How does an antibody grip a surface where greasy helical side chains lie among carboxylates? Covering the hydrophobic groups sheds water profitably, but burying an acid without a partner is costly. This site on an MmcQ/YjbR family DNA-binding protein from a Chloroflexota bacterium poses that problem.

Target: MTVEDAARLALALPEVNEGTRFGHRTWFVAGQGFAWERPLSKADVRRLGGEPPPEGPLLAVRVANLEEKEVLMMDPPHGFFDIEHFRGYPAVLVRLQLVDEDLLKMALVEAWHACAPPSLAAVAPPRPLRREG

Starting antibody Fv: VH: DVQLQESGPSLVKPSQTLSLTCSVTGDSVKNSVWSWIRKFPGNRLEYMGYVYYDGRTNYNPSLKSRISITRDTSKNQYYLDLNSVTTEDTATYYCANRLPRYWGQGTLVTVSA VL: DIVLTQSPATLSVTPGNSVSLSCRASQSVSFALHWYQQKSHESPRLLIKYISIRDSGIPSRFSGSGSGTDFTLSINSVETEDFGMYFCQQYRGFVFTFGGGTKLEIK

Structure prediction before any mutation:
Amino acid sequence: MTVEDAARLALALPEVNEGTRFGHRTWFVAGQGFAWERPLSKADVRRLGGEPPPEGPLLAVRVANLEEKEVLMMDPPHGFFDIEHFRGYPAVLVRLQLVDEDLLKMALVEAWHACAPPSLAAVAPPRPLRREG
Amino acid sequence: DVQLQESGPSLVKPSQTLSLTCSVTGDSVKNSVWSWIRKFPGNRLEYMGYVYYDGRTNYNPSLKSRISITRDTSKNQYYLDLNSVTTEDTATYYCANRLPRYWGQGTLVTVSA
Amino acid sequence: DIVLTQSPATLSVTPGNSVSLSCRASQSVSFALHWYQQKSHESPRLLIKYISIRDSGIPSRFSGSGSGTDFTLSINSVETEDFGMYFCQQYRGFVFTFGGGTKLEIK
């Protein structure tokens, strides 16, 4: 997947617009950023403890809450990971080069629901997306 | 590759504490999520709880007053304690890793007078 | 609590035929819905994670689908080694729940 693929999937959701936040492309619903480009800082790389930093573009996505983040991180899907900077914050990183398209769609729908106001979420399509078989 | 092996008594009397050990090889107990799951007669599975890599625990609310999951990183083991057992606690107990992905062989524990 | 209802409880099939196993949730669940197989005298084995992703080494005849409250495990051209118990599992709100299981048996 590429950043343009992620943009297309995010912009297909209701009431989403693209902007920037801190110099990075960010997708918003009702003024809340639910997904954004998030390259690792030098501090983030240092905290990897000698592990090689991930290659390619990284997308941050919101998750509903810390409970669901904890479950997701028990055995994350290929391409999903956490960093120390996100400790106590309901978001994870996605390596776009590695992630399955259907799974990225589902993650973006969940991120959208995590940030959309209740009135908008009530009229939106249900979660998650069905895989074409 | 991660391997898990349950050990402990096969027979426990009502009102006692059921205590099981899971011995882990192929990974460190401090590096992952470790859980206990049981299978009742009649093939119903119940997720009992887990210990997270930072030491936090989470328990099934139906068991919260009776369950304790602990670990010993020096022995690379983790444990189940289930207090005040009744015959309804008779089940095959599994230790497991992650969502879960890797399971032990299971150990049958019978609670009987 | 979210209840997962699996149907049918028992499914008899001739090898070579295809089947679908249903898992219905009492409330909408996240994409953390997984499917396990347990054969007699064996530990459960993860088949499908996150609704539709086969775990490593799982044959392509197994597939998962669904959304919201309704989920399906499909087995295309059942083989004799596929007979056993099948369970769905979900997690939302620190409550892991298994379905009651479907027994797949030879007709």
């Amino acid at each position: 997947m590429t950043v343009e693929d992620a943009a297309r999937l995010a912009l297909a959701l209701p009431e989403v617009n693209e902007g920037t936040r801190f110099g990075h492309r960010t997708w918003f619903v009702a003024g809340q950023g639910f997904a954004w480009e998030r390259p690792l800082s030098k501090a983030d790389v240092r905290r990897l403890g000698g592990e090689p930093p991930p290659e390619g573009p990284l997308l941050a996505v919101r998750v509903a809450n810390l409970e669901e983040k904890e479950v997701l991180m028990m055995d994350p899907p290929h391409g999903f990971f956490d960093i120390e900077h996100f400790r106590g914050y309901p978001a994870v990183l996605v390596r776009l080069q590695l992630v399955d398209e259907d799974l990225l769609k589902m993650a973006l729908v969940e991120a959208w629901h995590a940030c959309a106001p209740p009135s908008l979420a009530a009229v939106a399509p249900p979660r998650p997306l069905r895989r074409e078989g | 590759d991660v391997q898990l092996q349950e050990s402990g008594p096969s027979l426990v009397k009502p009102s006692q504490t059921l205590s099981l050990t899971c011995s882990v090889t192929g990974d460190s107990v401090k590096n992952s999520v470790w859980s206990w799951i049981r299978k009742f007669p009649g093939n119903r599975l119940e997720y009992m709880g887990y210990v997270y890599y930072d030491g936090r625990t989470n328990y099934n609310p139906s068991l919260k007053s009776r369950i304790s999951i602990t670990r010993d990183t020096s022995k690379n083991q983790y444990y189940l304690d289930l207090n005040s057992v009744t015959t309804e606690d008779t089940a095959t107990y599994y230790c497991a890793n992650r969502l879960p992905r890797y399971w032990g062989q299971g150990t049958l524990v019978t609670v009987s007078a | 609590d979210i209840v997962l209802t699996q149907s049918p409880a028992t499914l008899s099939v001739t090898p070579g035929n295809s089947v679908s196993l249903s898992c219905r949730a009492s409330q909408s669940v996240s994409f953390a819905l997984h499917w396990y197989q347990q054969k007699s005298h064996e530990s459960p084995r993860l088949l499908i994670k996150y609704i539709s992703i086969r775990d490593s080494g799982i044959p392509s005849r197994f597939s998962g689908s669904g959304s919201g409250t309704d989920f399906t495990l499909s087995i295309n051209s059942v083989e004799t080694e596929d007979f056993g118990m099948y369970f769905c599992q979900q997690y939302r709100g620190f409550v892991f729940t298994f379905g009651g299981g479907t027994k797949l048996e030879i007709k």

All structures and binding effects here are computed, not measured, and may be mistaken. HC and LC mark the antibody's heavy and light chains, each numbered sequentially; residues without a chain label are the target's. Each mutant is compared with the parent, the best design so far.

## Mutant 1: LC 31 and 94

Q: What do LC F31N in CDR-L1 and LC F94W in CDR-L3 do together?

A: The pair is computed to be strongly unfavorable. LC F31 lies against L72, M106, A107 and E110, and LC F94 against E67. The mutant cannot be placed reliably. Losing hydrophobic cover or adding bulk could each be responsible.

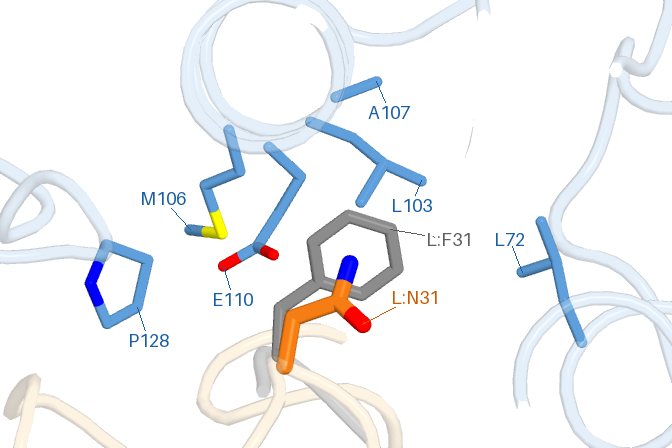
LC F31N overlaid on the parent's pose near L72, M106, A107 and E110, with the old side chain gray, the new orange and the target blue. Each close-up shows one of several predicted models, with close polar atoms joined by dashes; the description keeps to bonds found in a majority of the models.

## Mutant 2: HC 101

Q: How does HC R101N, in CDR-H3, fare?

A: It is computed to be strongly unfavorable. The arginine forms a salt bridge with D75, which neutral asparagine cannot reproduce, and no dependable pose emerges.

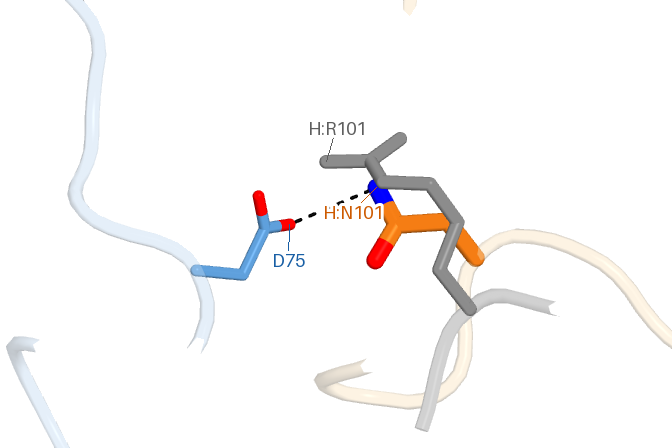
HC R101N beside D75.

## Mutant 3: HC 50

Q: What about HC Y50M in CDR-H2?

A: This mutation is computed to be unfavorable. The tyrosine hydrogen-bonds to E70 and rests against E70 and M74. Methionine offers neither ring nor hydroxyl, which may explain why the pose becomes uncertain.

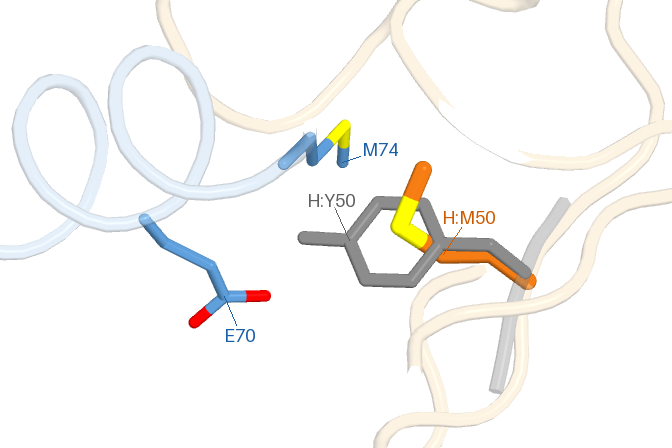
HC Y50M overlaid on the parent's pose near E70 and M74.

## Mutant 4: HC 101

Q: What happens with HC R101K?

A: Lysine is computed to be strongly unfavorable, with no reliable pose. Positive charge alone seems insufficient: pairing with D75 may need arginine's reach and its flat, multiple-donor guanidinium group.

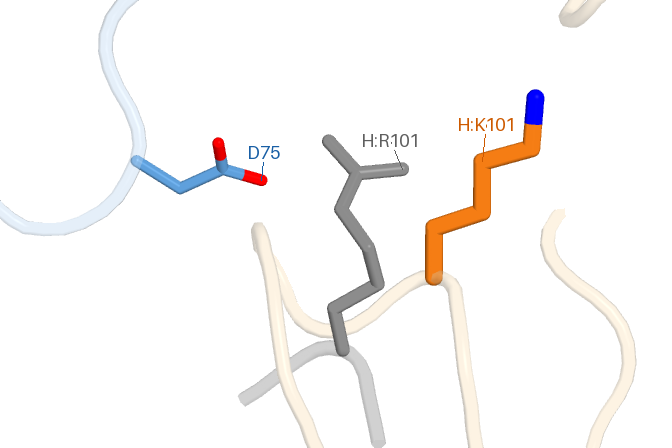
HC R101K beside D75.

## Mutant 5: LC 31 and 51

Q: What follows from LC F31Y with LC I51V in CDR-L2?

A: Together they are computed to be strongly unfavorable. Both original residues touch M106, and the mutant's placement is uncertain. A hydroxyl in a greasy patch or a shortened side chain could be the cause.

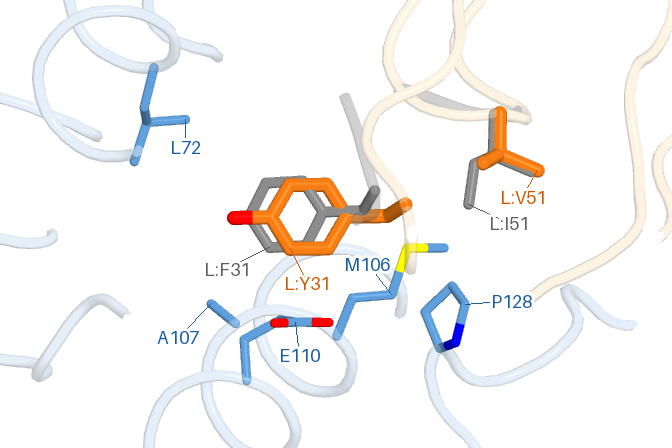
LC F31Y and LC I51V overlaid on the parent's pose near L72, M106, A107 and E110.

## Mutant 6: HC 101

Q: And HC R101E?

A: Reversing the charge is computed to be strongly unfavorable, and leaves no trustworthy pose. Glutamate could repel D75, but since asparagine and lysine also fare badly, losing arginine's salt bridge is the likelier common cause.

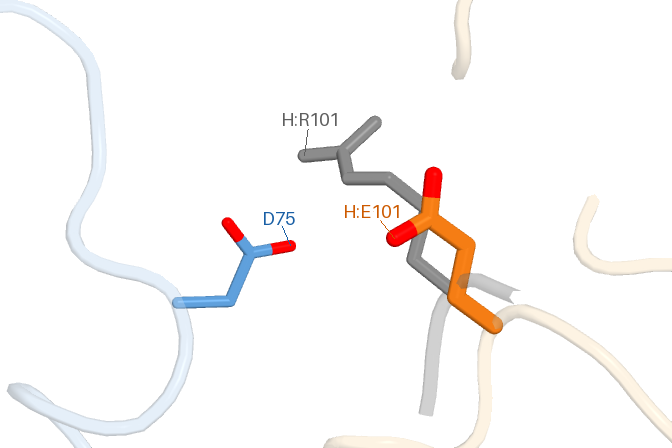
HC R101E beside D75.

## Mutant 7: HC 101 and LC 50

Q: How does HC R101T combine with LC Y50I in CDR-L2?

A: The combination is computed to be strongly unfavorable, its pose unresolved. Besides the arginine, it removes a tyrosine that contacts L72, P77 and L103 and hydrogen-bonds to the D75 backbone. The arginine's loss could suffice, so isoleucine's effect is unknown.

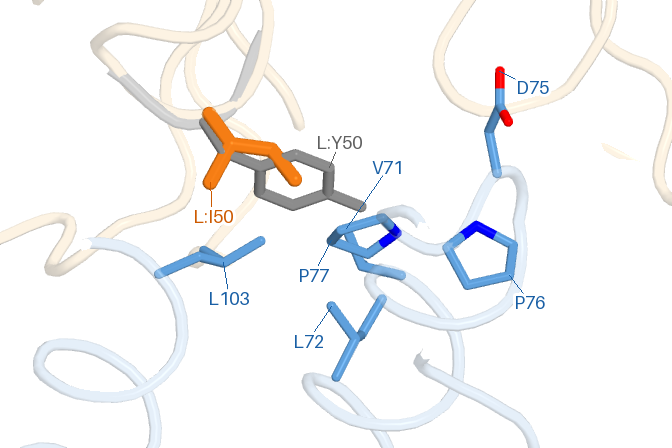
LC Y50I overlaid on the parent's pose near L72, D75, P77 and L103.

## Mutant 8: LC 32

Q: What does LC A32L do in CDR-L1?

A: Leucine is computed to be favorable, and this mutant becomes the parent. Alanine makes no lasting target contact, and leucine only grazes L72, so the benefit may be indirect. HC L99 now meets M74, and LC S30 hydrogen-bonds to E110, while HC Y50 stops packing against E70 and LC Y50 against L72.

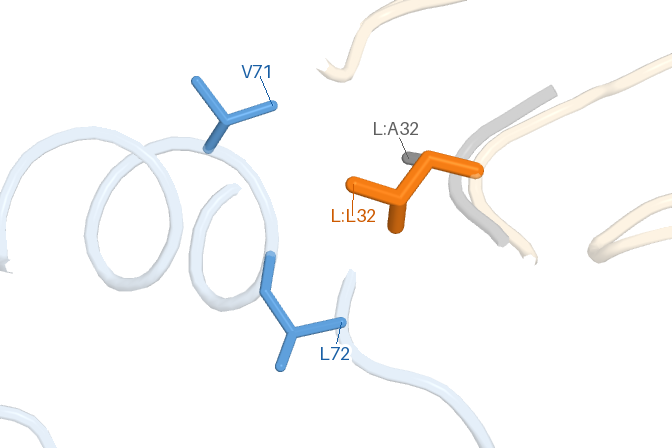
LC A32L near V71 and L72.

## Mutant 9: HC 99

Q: What comes of HC L99R in CDR-H3?

A: The exchange is computed to be unfavorable. Leucine covers V71 and M74, whereas arginine gives them up for a salt bridge with D75. Another charge at that aspartate apparently cannot repay the lost hydrophobic packing.

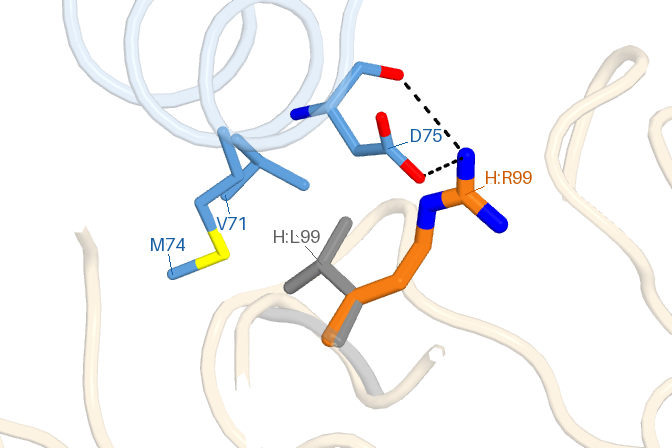
HC L99R near V71, M74 and D75.

## Mutant 10: HC 52

Q: Where does HC Y52V, in CDR-H2, leave us?

A: It is computed to be neutral, and the parent stays. Tyrosine lies against E70 and M74; valine merely brushes M74, and HC Y50 loses its hydrogen bond to E70. These contacts seem dispensable.

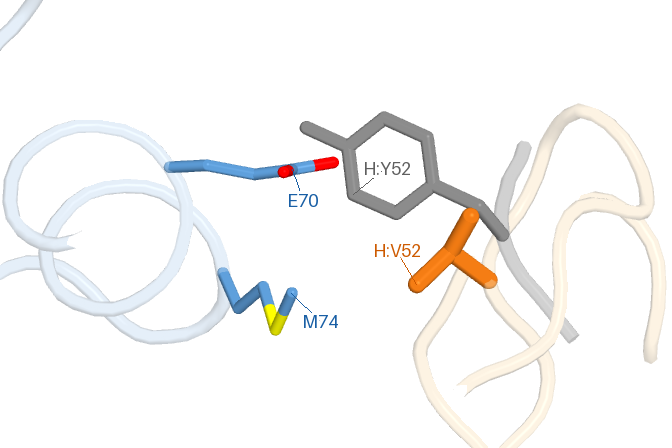
HC Y52V near E70 and M74.

## Mutant 11: LC 30

Q: What is the effect of LC S30G in CDR-L1?

A: Glycine is computed to be favorable and is carried forward. Serine's hydrogen bond to E110 disappears, leaving only a faint touch, and the HC Y50 bond to E70 goes too. Framework residue LC S67 gains contact with R127. The contacts do not readily explain the improvement; glycine's backbone freedom may help the loop settle.

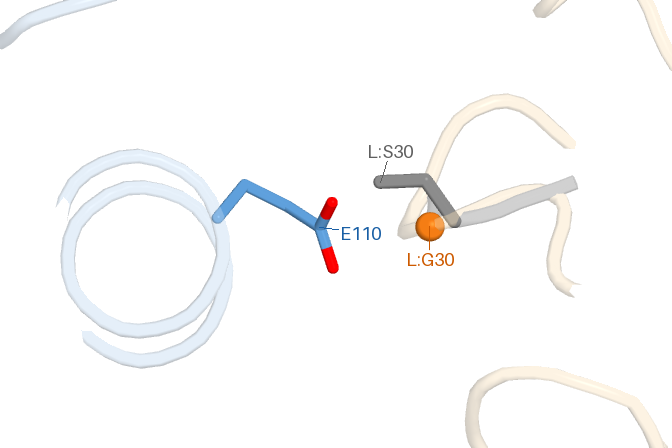
LC S30G beside E110.

## Mutant 12: LC 52

Q: How about LC S52K in CDR-L2?

A: The result is computed to be neutral, so the parent stands. Serine has no persistent contact here, while lysine forms salt bridges with D100 and D102. LC Y50 gains P76, and LC S65 loses R130. The cost of desolvating the charges may cancel their attraction.

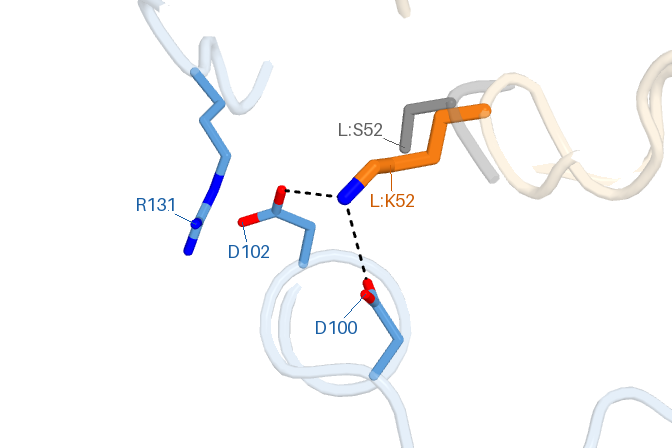
LC S52K near D100, D102 and R131.

## Mutant 13: LC 52 and 91

Q: What if LC S52K is joined by LC Y91F in CDR-L3?

A: This pair is computed to be favorable, and both enter the parent. Lysine again bridges D100 and D102, and phenylalanine sits against V71 as tyrosine does. LC Y50 regains L72, while LC R92 packing on E68 and LC S65 packing on R130 are lost. Since lysine alone is neutral, removing the hydroxyl near hydrophobic V71 seems to make the difference, though it may need the lysine alongside.

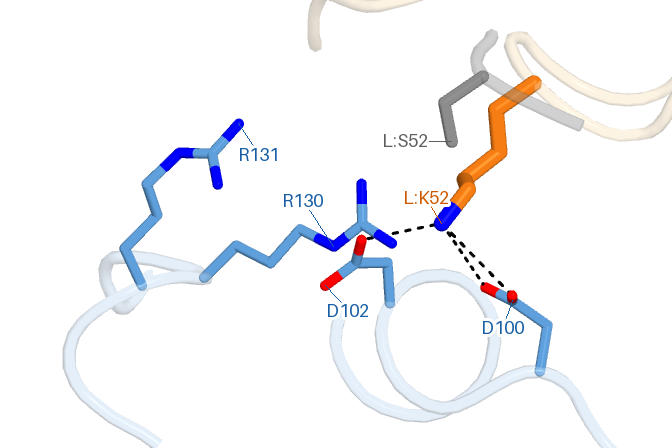
LC S52K near D100, D102, R130 and R131.

## Mutant 14: HC 50

Q: What does HC Y50W bring?

A: Tryptophan is computed to be neutral and is not kept. It loses tyrosine's contact with M74, HC Y52 leaves E70 and M74, and the HC R56 salt bridge to E70 breaks. New interactions may compensate, including an LC K49 salt bridge with D75 and an LC Y50 hydrogen bond to the L72 backbone.

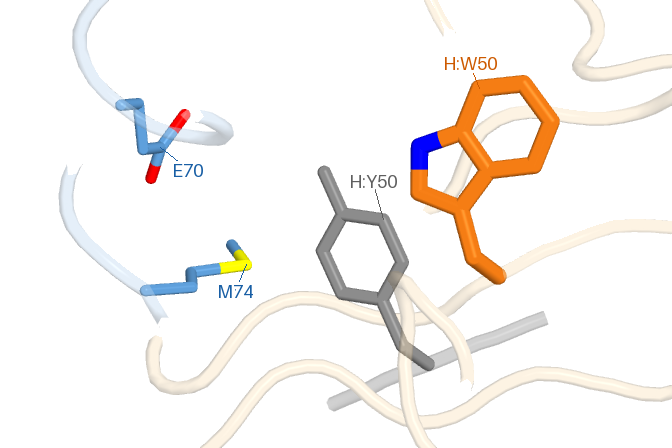
HC Y50W near E70 and M74.

## Mutant 15: LC 50

Q: How does LC Y50R turn out?

A: Arginine here is computed to be strongly unfavorable. Tyrosine contacts L72, P76, P77 and L103 and hydrogen-bonds to the D75 backbone; arginine retains only P77. The pose shifts, adding HC contacts at E70 but pulling LC F31 off L103 and A107, and LC I51 off M106. This largely nonpolar niche seems to suit a ring better than a charge.

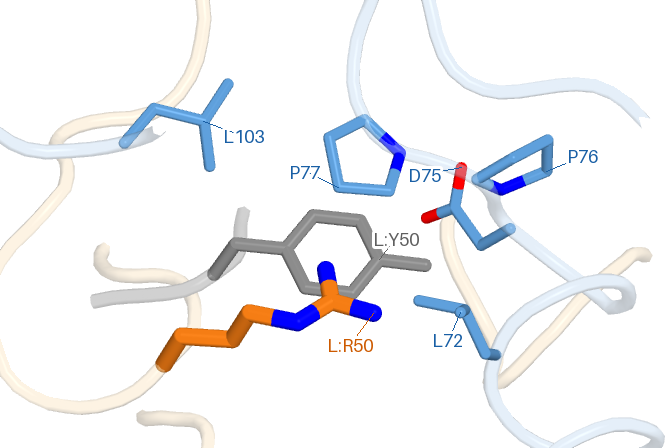
LC Y50R near L72, D75, P76, P77 and L103.

## Mutant 16: LC 31

Q: What does LC F31L do?

A: Leucine is computed to be unfavorable. Phenylalanine spans L72, L103, M106, A107 and E110, but leucine reaches only M106 and A107. Although HC L99 gains V71, the narrower coverage probably costs more.

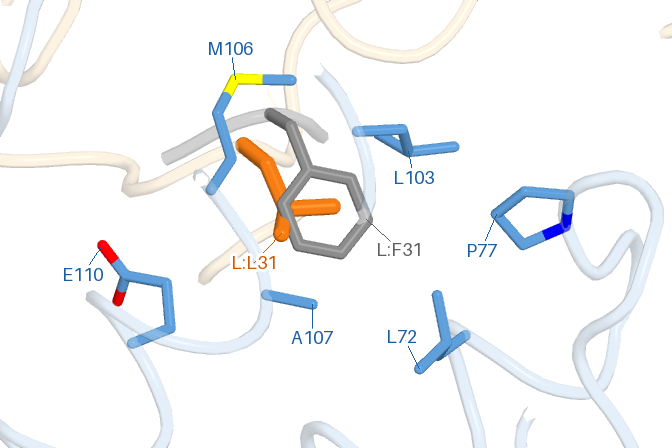
LC F31L near L72, L103, M106, A107 and E110.

## What the target wants

The best design is mutant 13, carrying LC S30G, A32L, S52K and Y91F. Relative to the start, it is computed to be strongly favorable.

Final Fv: VH: DVQLQESGPSLVKPSQTLSLTCSVTGDSVKNSVWSWIRKFPGNRLEYMGYVYYDGRTNYNPSLKSRISITRDTSKNQYYLDLNSVTTEDTATYYCANRLPRYWGQGTLVTVSA VL: DIVLTQSPATLSVTPGNSVSLSCRASQSVGFLLHWYQQKSHESPRLLIKYIKIRDSGIPSRFSGSGSGTDFTLSINSVETEDFGMYFCQQFRGFVFTFGGGTKLEIK

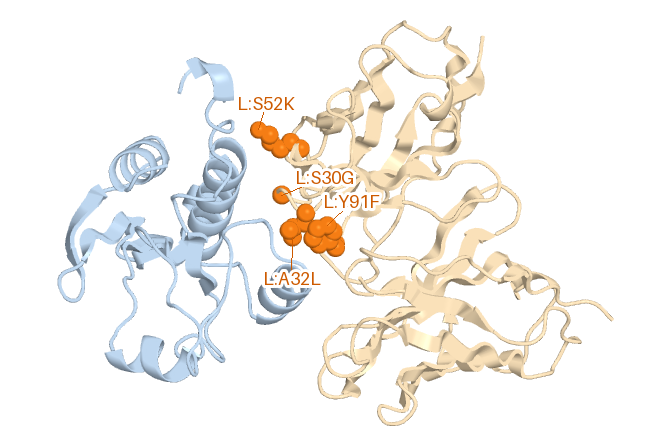
The final complex, with the target pale blue, the antibody pale orange and side chains changed from the start as orange spheres.

The predictions favor two aromatic anchors: phenylalanine at LC 31 across L72, L103, M106 and A107, and tyrosine at LC 50 against the prolines and the D75 backbone. They favor arginine specifically at HC 101, facing D75. Around V71, L72 and M74, they prefer nonpolar side chains: leucine at HC 99 and LC 32, and phenylalanine at LC 91, tested only with LC K52. Glycine suits LC 30, while HC 52 tolerates valine and HC 50 accepts tryptophan.

The predictions argue against shrinking LC F31, replacing HC R101, putting methionine at HC 50, or trading hydrophobic packing for charge at HC 99 or LC 50. Although this surface is acidic, an extra salt bridge does not by itself improve predicted binding.